User: A leucine sits among acidic side chains on a helix of my target, the HEPN domain-containing protein from Sulfobacillus thermosulfidooxidans. How does my nanobody meet that site?

Target: MRERFSMNDPVKMWRAYAQEDLDVARHAVSVGWLNSACFHAQQCGEKWLKALLTYYGQPVPRSHDLDYLADLVEPFAKNVGDIREATLVLTEYAVSSRYPSPLEIDVDEAAQAVSYAQQIQEWAEVHLARSAD

Starting nanobody: DVQLVESGGGLVQPGGSLRLSCAASGDISGIFTMGWYRQAPGKQRELVATISDSDRLVYADSVKGRFTISRDNAKNTVYLQMNSLRPEDTAVYYCNARKRIDDENIAMYWGQGTLVTVSS

A model of the two together, with the target as the first chain:
Amino acid sequence: MRERFSMNDPVKMWRAYAQEDLDVARHAVSVGWLNSACFHAQQCGEKWLKALLTYYGQPVPRSHDLDYLADLVEPFAKNVGDIREATLVLTEYAVSSRYPSPLEIDVDEAAQAVSYAQQIQEWAEVHLARSAD
Amino acid sequence: DVQLVESGGGLVQPGGSLRLSCAASGDISGIFTMGWYRQAPGKQRELVATISDSDRLVYADSVKGRFTISRDNAKNTVYLQMNSLRPEDTAVYYCNARKRIDDENIAMYWGQGTLVTVSS
Repeated sequence: MRERFSMNDPVKMWRAYAQEDLDVARHAVSVGWLNSACFHAQQCGEKWLKALLTYYGQPVPRSHDLDYLADLVEPFAKNVGDIREATLVLTEYAVSSRYPSPLEIDVDEAAQAVSYAQQIQEWAEVHLARSAD
Repeated sequence: DVQLVESGGGLVQPGGSLRLSCAASGDISGIFTMGWYRQAPGKQRELVATISDSDRLVYADSVKGRFTISRDNAKNTVYLQMNSLRPEDTAVYYCNARKRIDDENIAMYWGQGTLVTVSS
């Protein structure tokens, strides 16, 4: 029988799911699934911001708007400006549109989306690494 | 429905200036951020600048110090003042608006684009 684990650490769960999304996004780029890559890059960024809200004891809204989530994290975190471009661009990939986008996702755009997700992850990990304080 | 109409594009020499305008009309209630993206031939689309309904400004690193975004709420219009233009700024510039649909979801709207050519 496997050792019983505490399920009292939702931050750990958010982090694990965010890492899974980043791994899926990277793979999707490599096989040419460019829409999926951007979707999972957005999900990675969203889950990291929700991990921080959870860590800071704040409500976690249902929103997919990463720039809004960053606003909610900003009172508790440093250097949110470092991820503002990333949150604005990634939010595009989770929006509901009444019109087809005139712009097609190519491999360079999908790779940029993955890079933005990585930037948010690295920024967030710095904040969680400071938790001993 | 939201309509976005860009104007102000054109041909300009390196070092010159242009001012782009984007007028929003239609069902503009709920728009909370407007901005500019650009796409050069053979290149990926990139963010240029945004302005939120709380006047938070975001600029791409490549345009910081040269471009300024602003808005006129009375006219539902955002402007992009582009100074010290370089050949690499050559692109079609697209206006973008973000609108809240509900507490969970947003929608994006795009203009038809305006061409900026920086060439000697």

Reply: The structures and binding effects here are all computed, not measured. Numbering runs sequentially along each chain, without an antibody scheme.

That leucine is target Leu88, touched by binder Thr50 and Val58 in CDR2 and Arg98 in CDR3. Binder arginines pair with target Asp65, Asp67, Asp71, Glu92 and Glu109, while the framework rests on target Pro102 and Leu103. This nanobody is the initial working design, and each mutant is compared with the working design of the moment.

User: What does p.Arg56Asp do in CDR2?

Reply: Predicted affinity falls steeply. Binder Arg56 forms salt bridges with target Asp67 and Asp71 and lies against Arg84 despite their like charge. The mutant has no reliable pose, plausibly because aspartate repels the two acids.

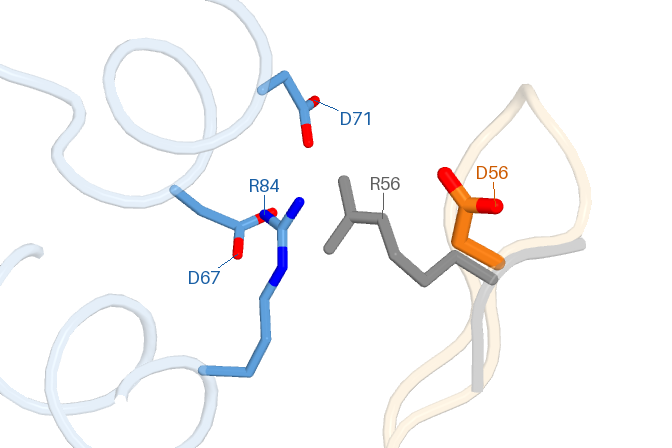
The p.Arg56Asp swap, old side chain gray and new orange, with target Asp67, Asp71 and Arg84 in blue. In every panel, a dashed line is a polar contact in that particular model; the description keeps to bonds found in a majority of the models.

User: And p.Arg100Ala in CDR3?

Reply: This mutant is expected to be a weaker binder. Arg100 pairs with target Asp65, whereas alanine finds no steady partner. The lost salt bridge probably matters, though packing on target Thr91 and Tyr99 also slips elsewhere.

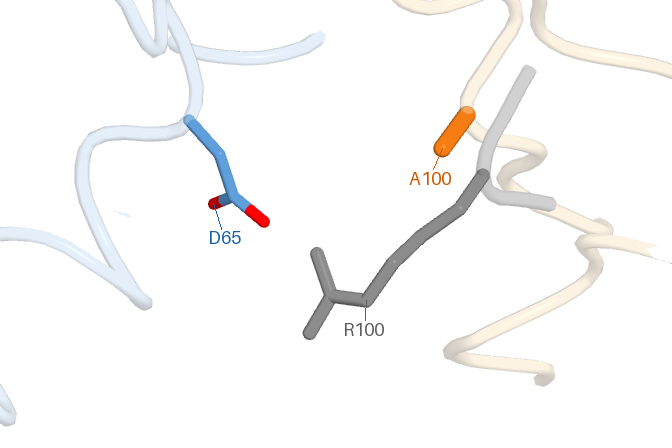
The p.Arg100Ala swap with target Asp65.

User: What about p.Val58Lys in CDR2?

Reply: It is predicted to diminish binding greatly. Valine rests on target Leu88, and the lysine mutant cannot be placed with confidence. A flexible, charged side chain may be a poor cover for that leucine.

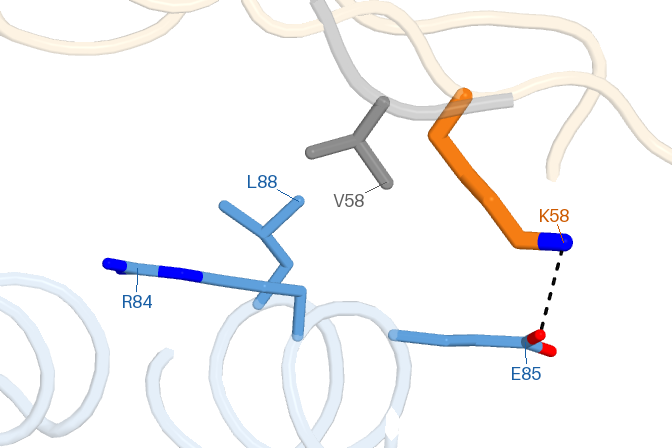
The p.Val58Lys swap with target Arg84, Glu85 and Leu88.

User: How does p.Arg98Pro fare in CDR3?

Reply: Predicted affinity falls. Arg98 lies against target Leu88 and hydrogen-bonds to its backbone. With proline no dependable pose emerges, perhaps because its ring distorts the base of the loop.

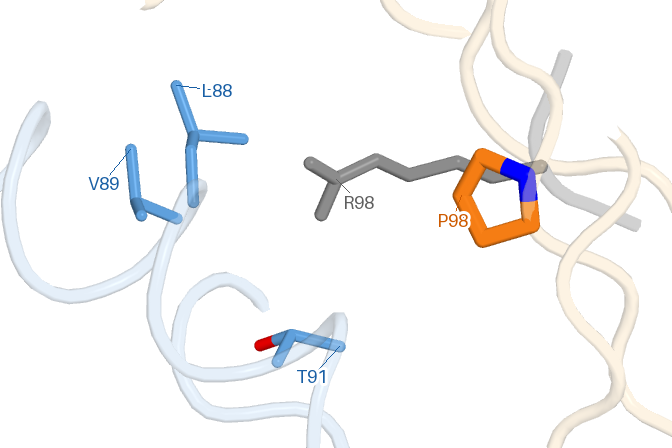
The p.Arg98Pro swap with target Leu88, Val89 and Thr91.

User: And p.Arg56Pro?

Reply: That mutant is expected to be a much weaker binder. Its placement is uncertain, but proline cannot replace the salt bridges to target Asp67 and Asp71. Even an uncharged replacement seems costly, although backbone strain could contribute.

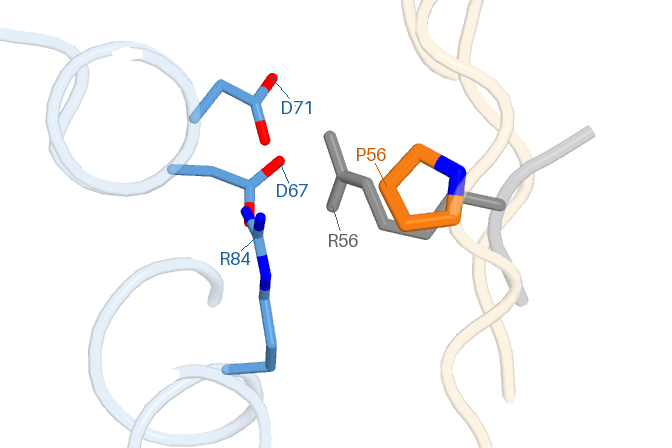
The p.Arg56Pro swap with target Asp67, Asp71 and Arg84.

User: What happens with p.Arg98Tyr?

Reply: It is expected to reduce affinity sharply. Arginine's hold on target Leu88 gives way to an unsettled pose. A broad, rigid ring may not fit this spot.

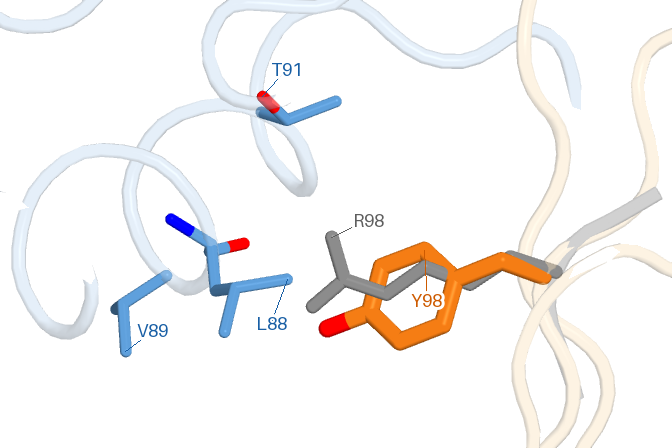
The p.Arg98Tyr mutant laid onto the working design's pose, with target Leu88, Val89 and Thr91.

User: What about p.Val58Tyr?

Reply: Predicted affinity rises, and this becomes the working design. Tyrosine keeps valine's contact with target Leu88 and adds packing and a hydrogen bond with Glu85. Binder Leu47 also reaches Leu88, while binder Gln44 loses its hydrogen bond to the backbone of target Glu109. Wider coverage of the helix likely explains the gain.

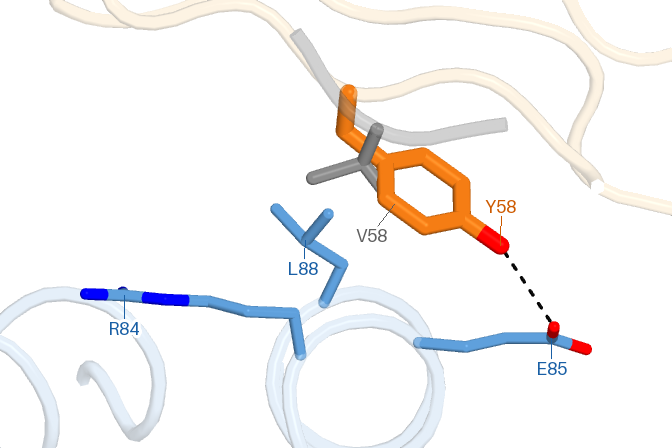
The p.Val58Tyr swap with target Arg84, Glu85 and Leu88.

User: And p.Tyr58Phe?

Reply: Predicted affinity is about unchanged, so Tyr58 stays. Phenylalanine loses the hydrogen bond but still covers target Glu85 and Leu88, suggesting that the ring matters more than the hydroxyl.

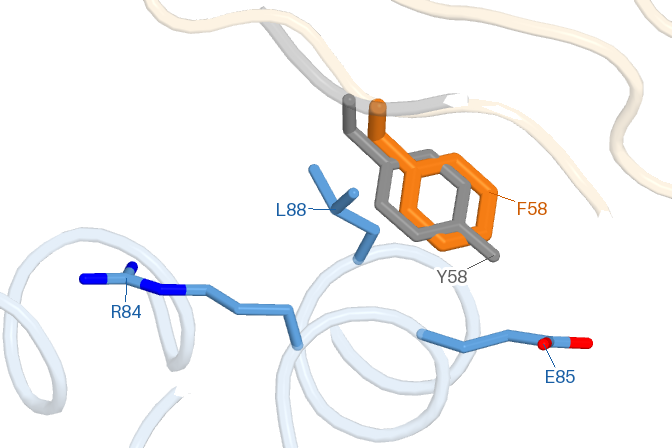
The p.Tyr58Phe swap with target Arg84, Glu85 and Leu88.

User: How about p.Tyr58Met?

Reply: This swap is predicted to diminish binding. Methionine touches target Leu88 but lets go of Glu85, although binder Gln44 regains its hydrogen bond. Being hydrophobic is apparently not enough without the ring's breadth.

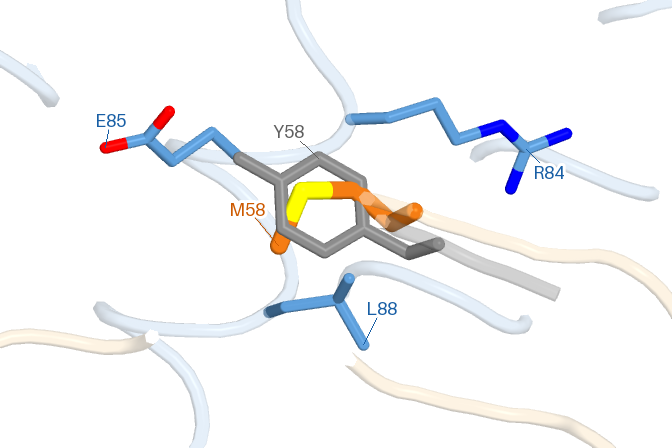
The p.Tyr58Met swap with target Arg84, Glu85 and Leu88.

User: What does p.Ala107Gly do in CDR3?

Reply: It is expected to reduce affinity. Alanine's methyl group sits against target Tyr99, whereas glycine only grazes Val95, and binder Thr50 leaves target Leu88. Lost packing and a looser loop could both contribute.

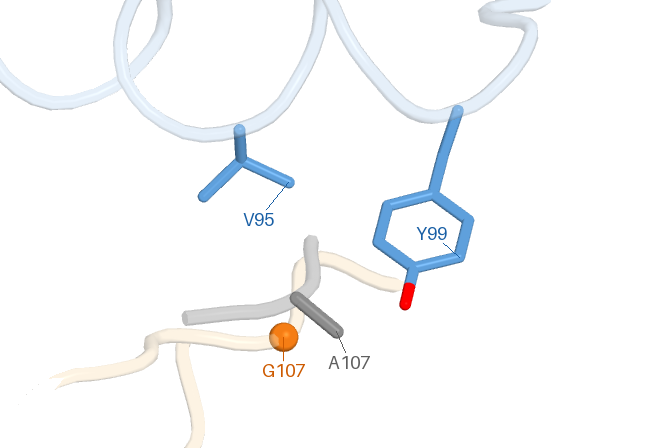
The p.Ala107Gly swap with target Val95 and Tyr99.

User: And next door, p.Ile106Tyr?

Reply: Predicted affinity falls. Ile106 touches target Asp65 and shares a backbone-to-backbone hydrogen bond with Ser96. Tyrosine contacts target His64, Asp65, Thr91 and Val95, hydrogen-bonding to the backbones of His64 and Thr91. However, the Ser96 bond disappears, as does binder Ala107's contact with target Tyr99, so the larger residue may unseat the loop.

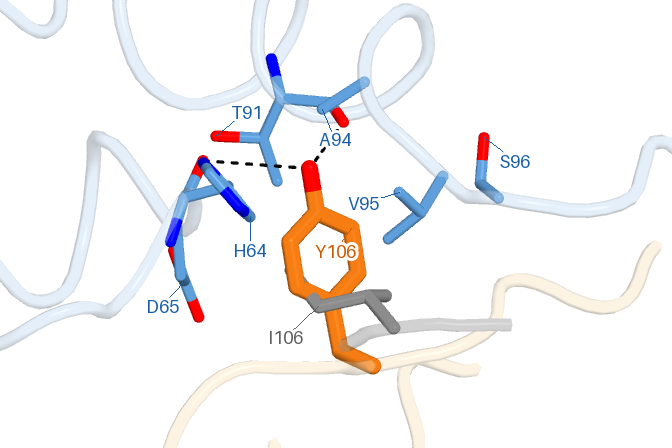
The p.Ile106Tyr swap with target His64, Asp65, Thr91, Ala94, Val95 and Ser96.

User: What happens with p.Arg98Leu?

Reply: This mutant is expected to be a stronger binder, and Leu98 joins Tyr58 in the working design. Leucine trades arginine's contacts with target Leu88 for packing on Thr91 and Glu92. Binder Phe32, Tyr37 and Gln44 gain contacts with target Thr91, Leu103 and Asp106, respectively. Meanwhile binder Arg45 loses its salt bridge to Glu92, and binder Leu47 and Thr50 leave Leu88. A compact, nonpolar side chain may let the surfaces settle together differently.

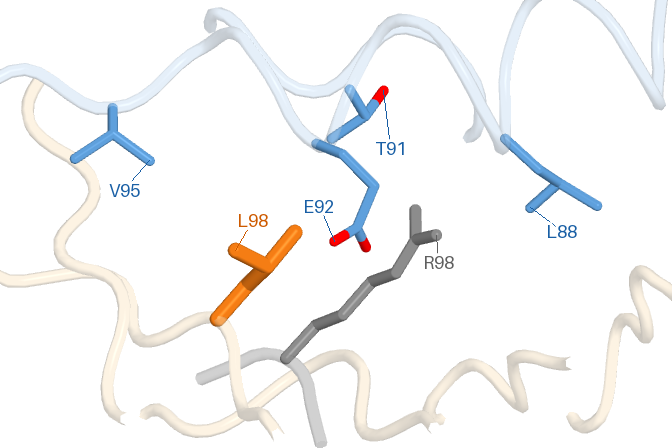
The p.Arg98Leu swap with target Leu88, Thr91, Glu92 and Val95.

User: How does p.Arg56Lys fare?

Reply: Predicted affinity falls a long way. Arg56 bridges target Asp67 and Asp71 and leans on Arg84 and Leu88, while lysine yields no trustworthy pose. Charge alone seems insufficient, and arginine's flat, forked tip may be what engages both acids.

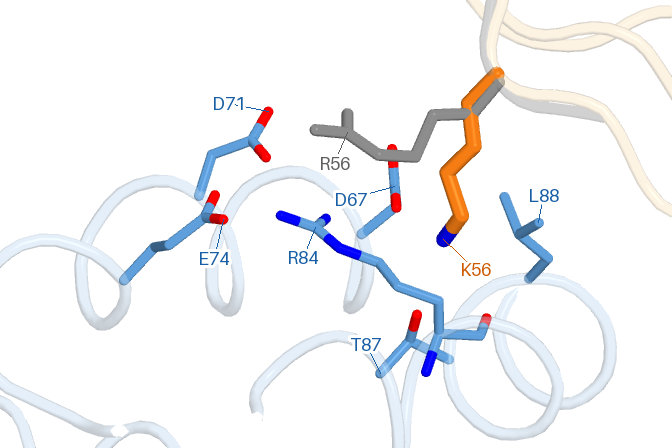
The p.Arg56Lys mutant laid onto the working design's pose, with target residues including Asp67, Asp71, Arg84 and Leu88.

User: And p.Ser52Asn in CDR2?

Reply: It is predicted to boost binding, so the working design takes on Asn52. Serine scarcely reaches target Asp67, whereas asparagine hydrogen-bonds to it. The longer side chain probably closes the gap to an acid that binder Arg56 already holds.

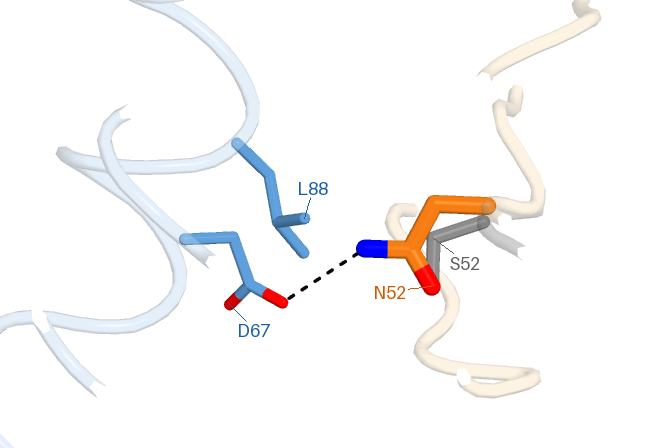
The p.Ser52Asn swap with target Asp67 and Leu88.

User: What about p.Leu98Gln?

Reply: A far weaker binder is expected. Glutamine keeps contact with target Glu92 but loses Thr91. Binder Arg45 regains its salt bridge to Glu92, yet binder Tyr37 and Asn96 lose their packing and hydrogen bond there, and binder Lys64 parts from target Glu85. Since the two side chains are similar in size, leucine's nonpolar character seems important.

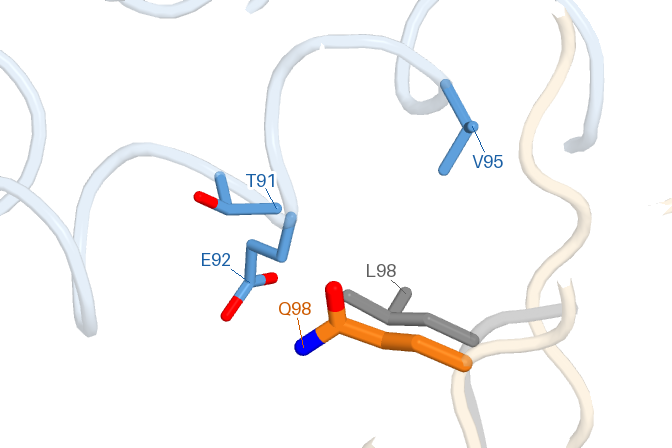
The p.Leu98Gln swap with target Thr91, Glu92 and Val95.

User: What does p.Asp102Thr do in CDR3?

Reply: Predicted affinity holds roughly steady, and the working design keeps Asp102. Neither residue has a lasting target contact, which probably explains the indifference, although binder Arg45 gains packing on target Glu109.

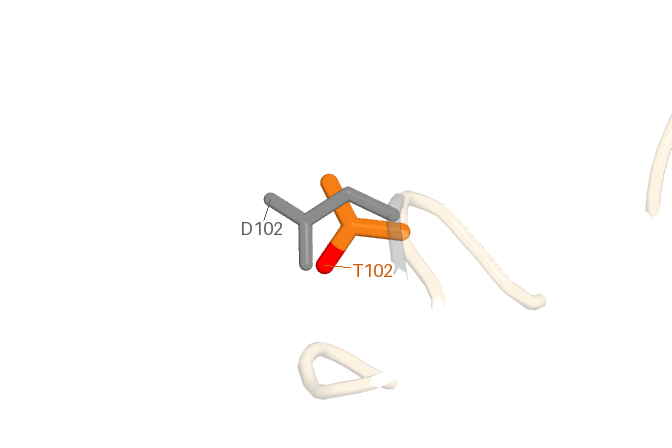
The p.Asp102Thr swap, with no target residue near enough to draw.

User: And p.Tyr58Lys?

Reply: This swap is expected to reduce affinity, so Tyr58 stays. Tyrosine covers target Glu85, Leu88 and Val89, while lysine keeps Val89 and forms a salt bridge with Glu85 but abandons Leu88. Binder Thr50 and Asn52 pick up Leu88 as binder Arg56 leaves it. Binder Lys64 loses its own bridge to Glu85, and binder Ile106 loses target Ala94. The new charge pair may merely replace an old one, at the cost of the ring's packing.

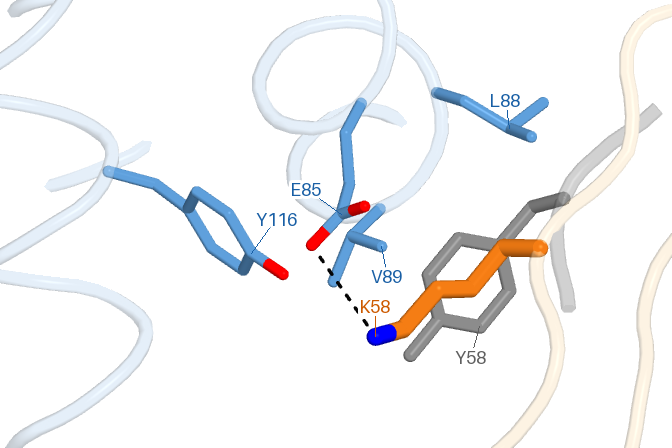
The p.Tyr58Lys swap with target Glu85, Leu88, Val89 and Tyr116.

User: Which design comes out best overall?

Reply: The one carrying p.Ser52Asn, p.Val58Tyr and p.Arg98Leu. It is expected to be a much stronger binder than the starting nanobody, and its interface is modelled with confidence.

Final nanobody: DVQLVESGGGLVQPGGSLRLSCAASGDISGIFTMGWYRQAPGKQRELVATINDSDRLYYADSVKGRFTISRDNAKNTVYLQMNSLRPEDTAVYYCNALKRIDDENIAMYWGQGTLVTVSS

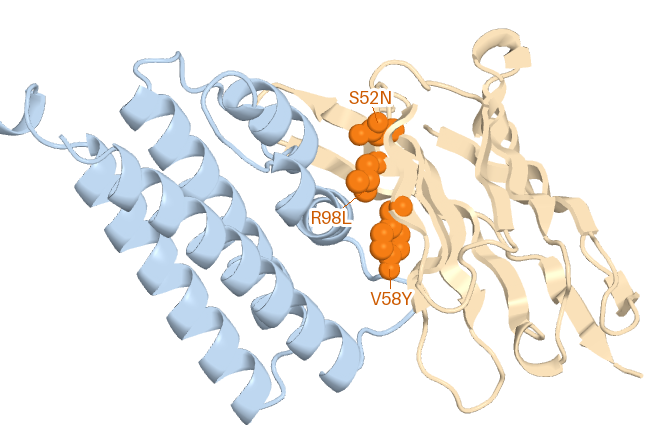
The whole final complex, target pale blue and binder pale orange, with side chains that differ from the start as orange spheres.

User: What does this target want from a binder?

Reply: The predictions favor specific partners for its acids: binder Arg56 for target Asp67 and Asp71, Asn52 for Asp67, and Arg100 for Asp65. Along the helix they favor an aromatic ring at binder position 58, tyrosine or phenylalanine, over target Glu85 and Leu88, and leucine at position 98 against target Thr91 and Glu92. Binder Ile106 and Ala107 appear to keep CDR3 seated, while position 102 tolerates threonine.

They disfavor replacing Arg56, even with lysine, or trimming Arg100 to alanine. They also argue against lysine or methionine at 58, proline, tyrosine or glutamine at 98, tyrosine at 106 and glycine at 107. A new hydrogen bond or salt bridge has to be weighed against the contacts it displaces.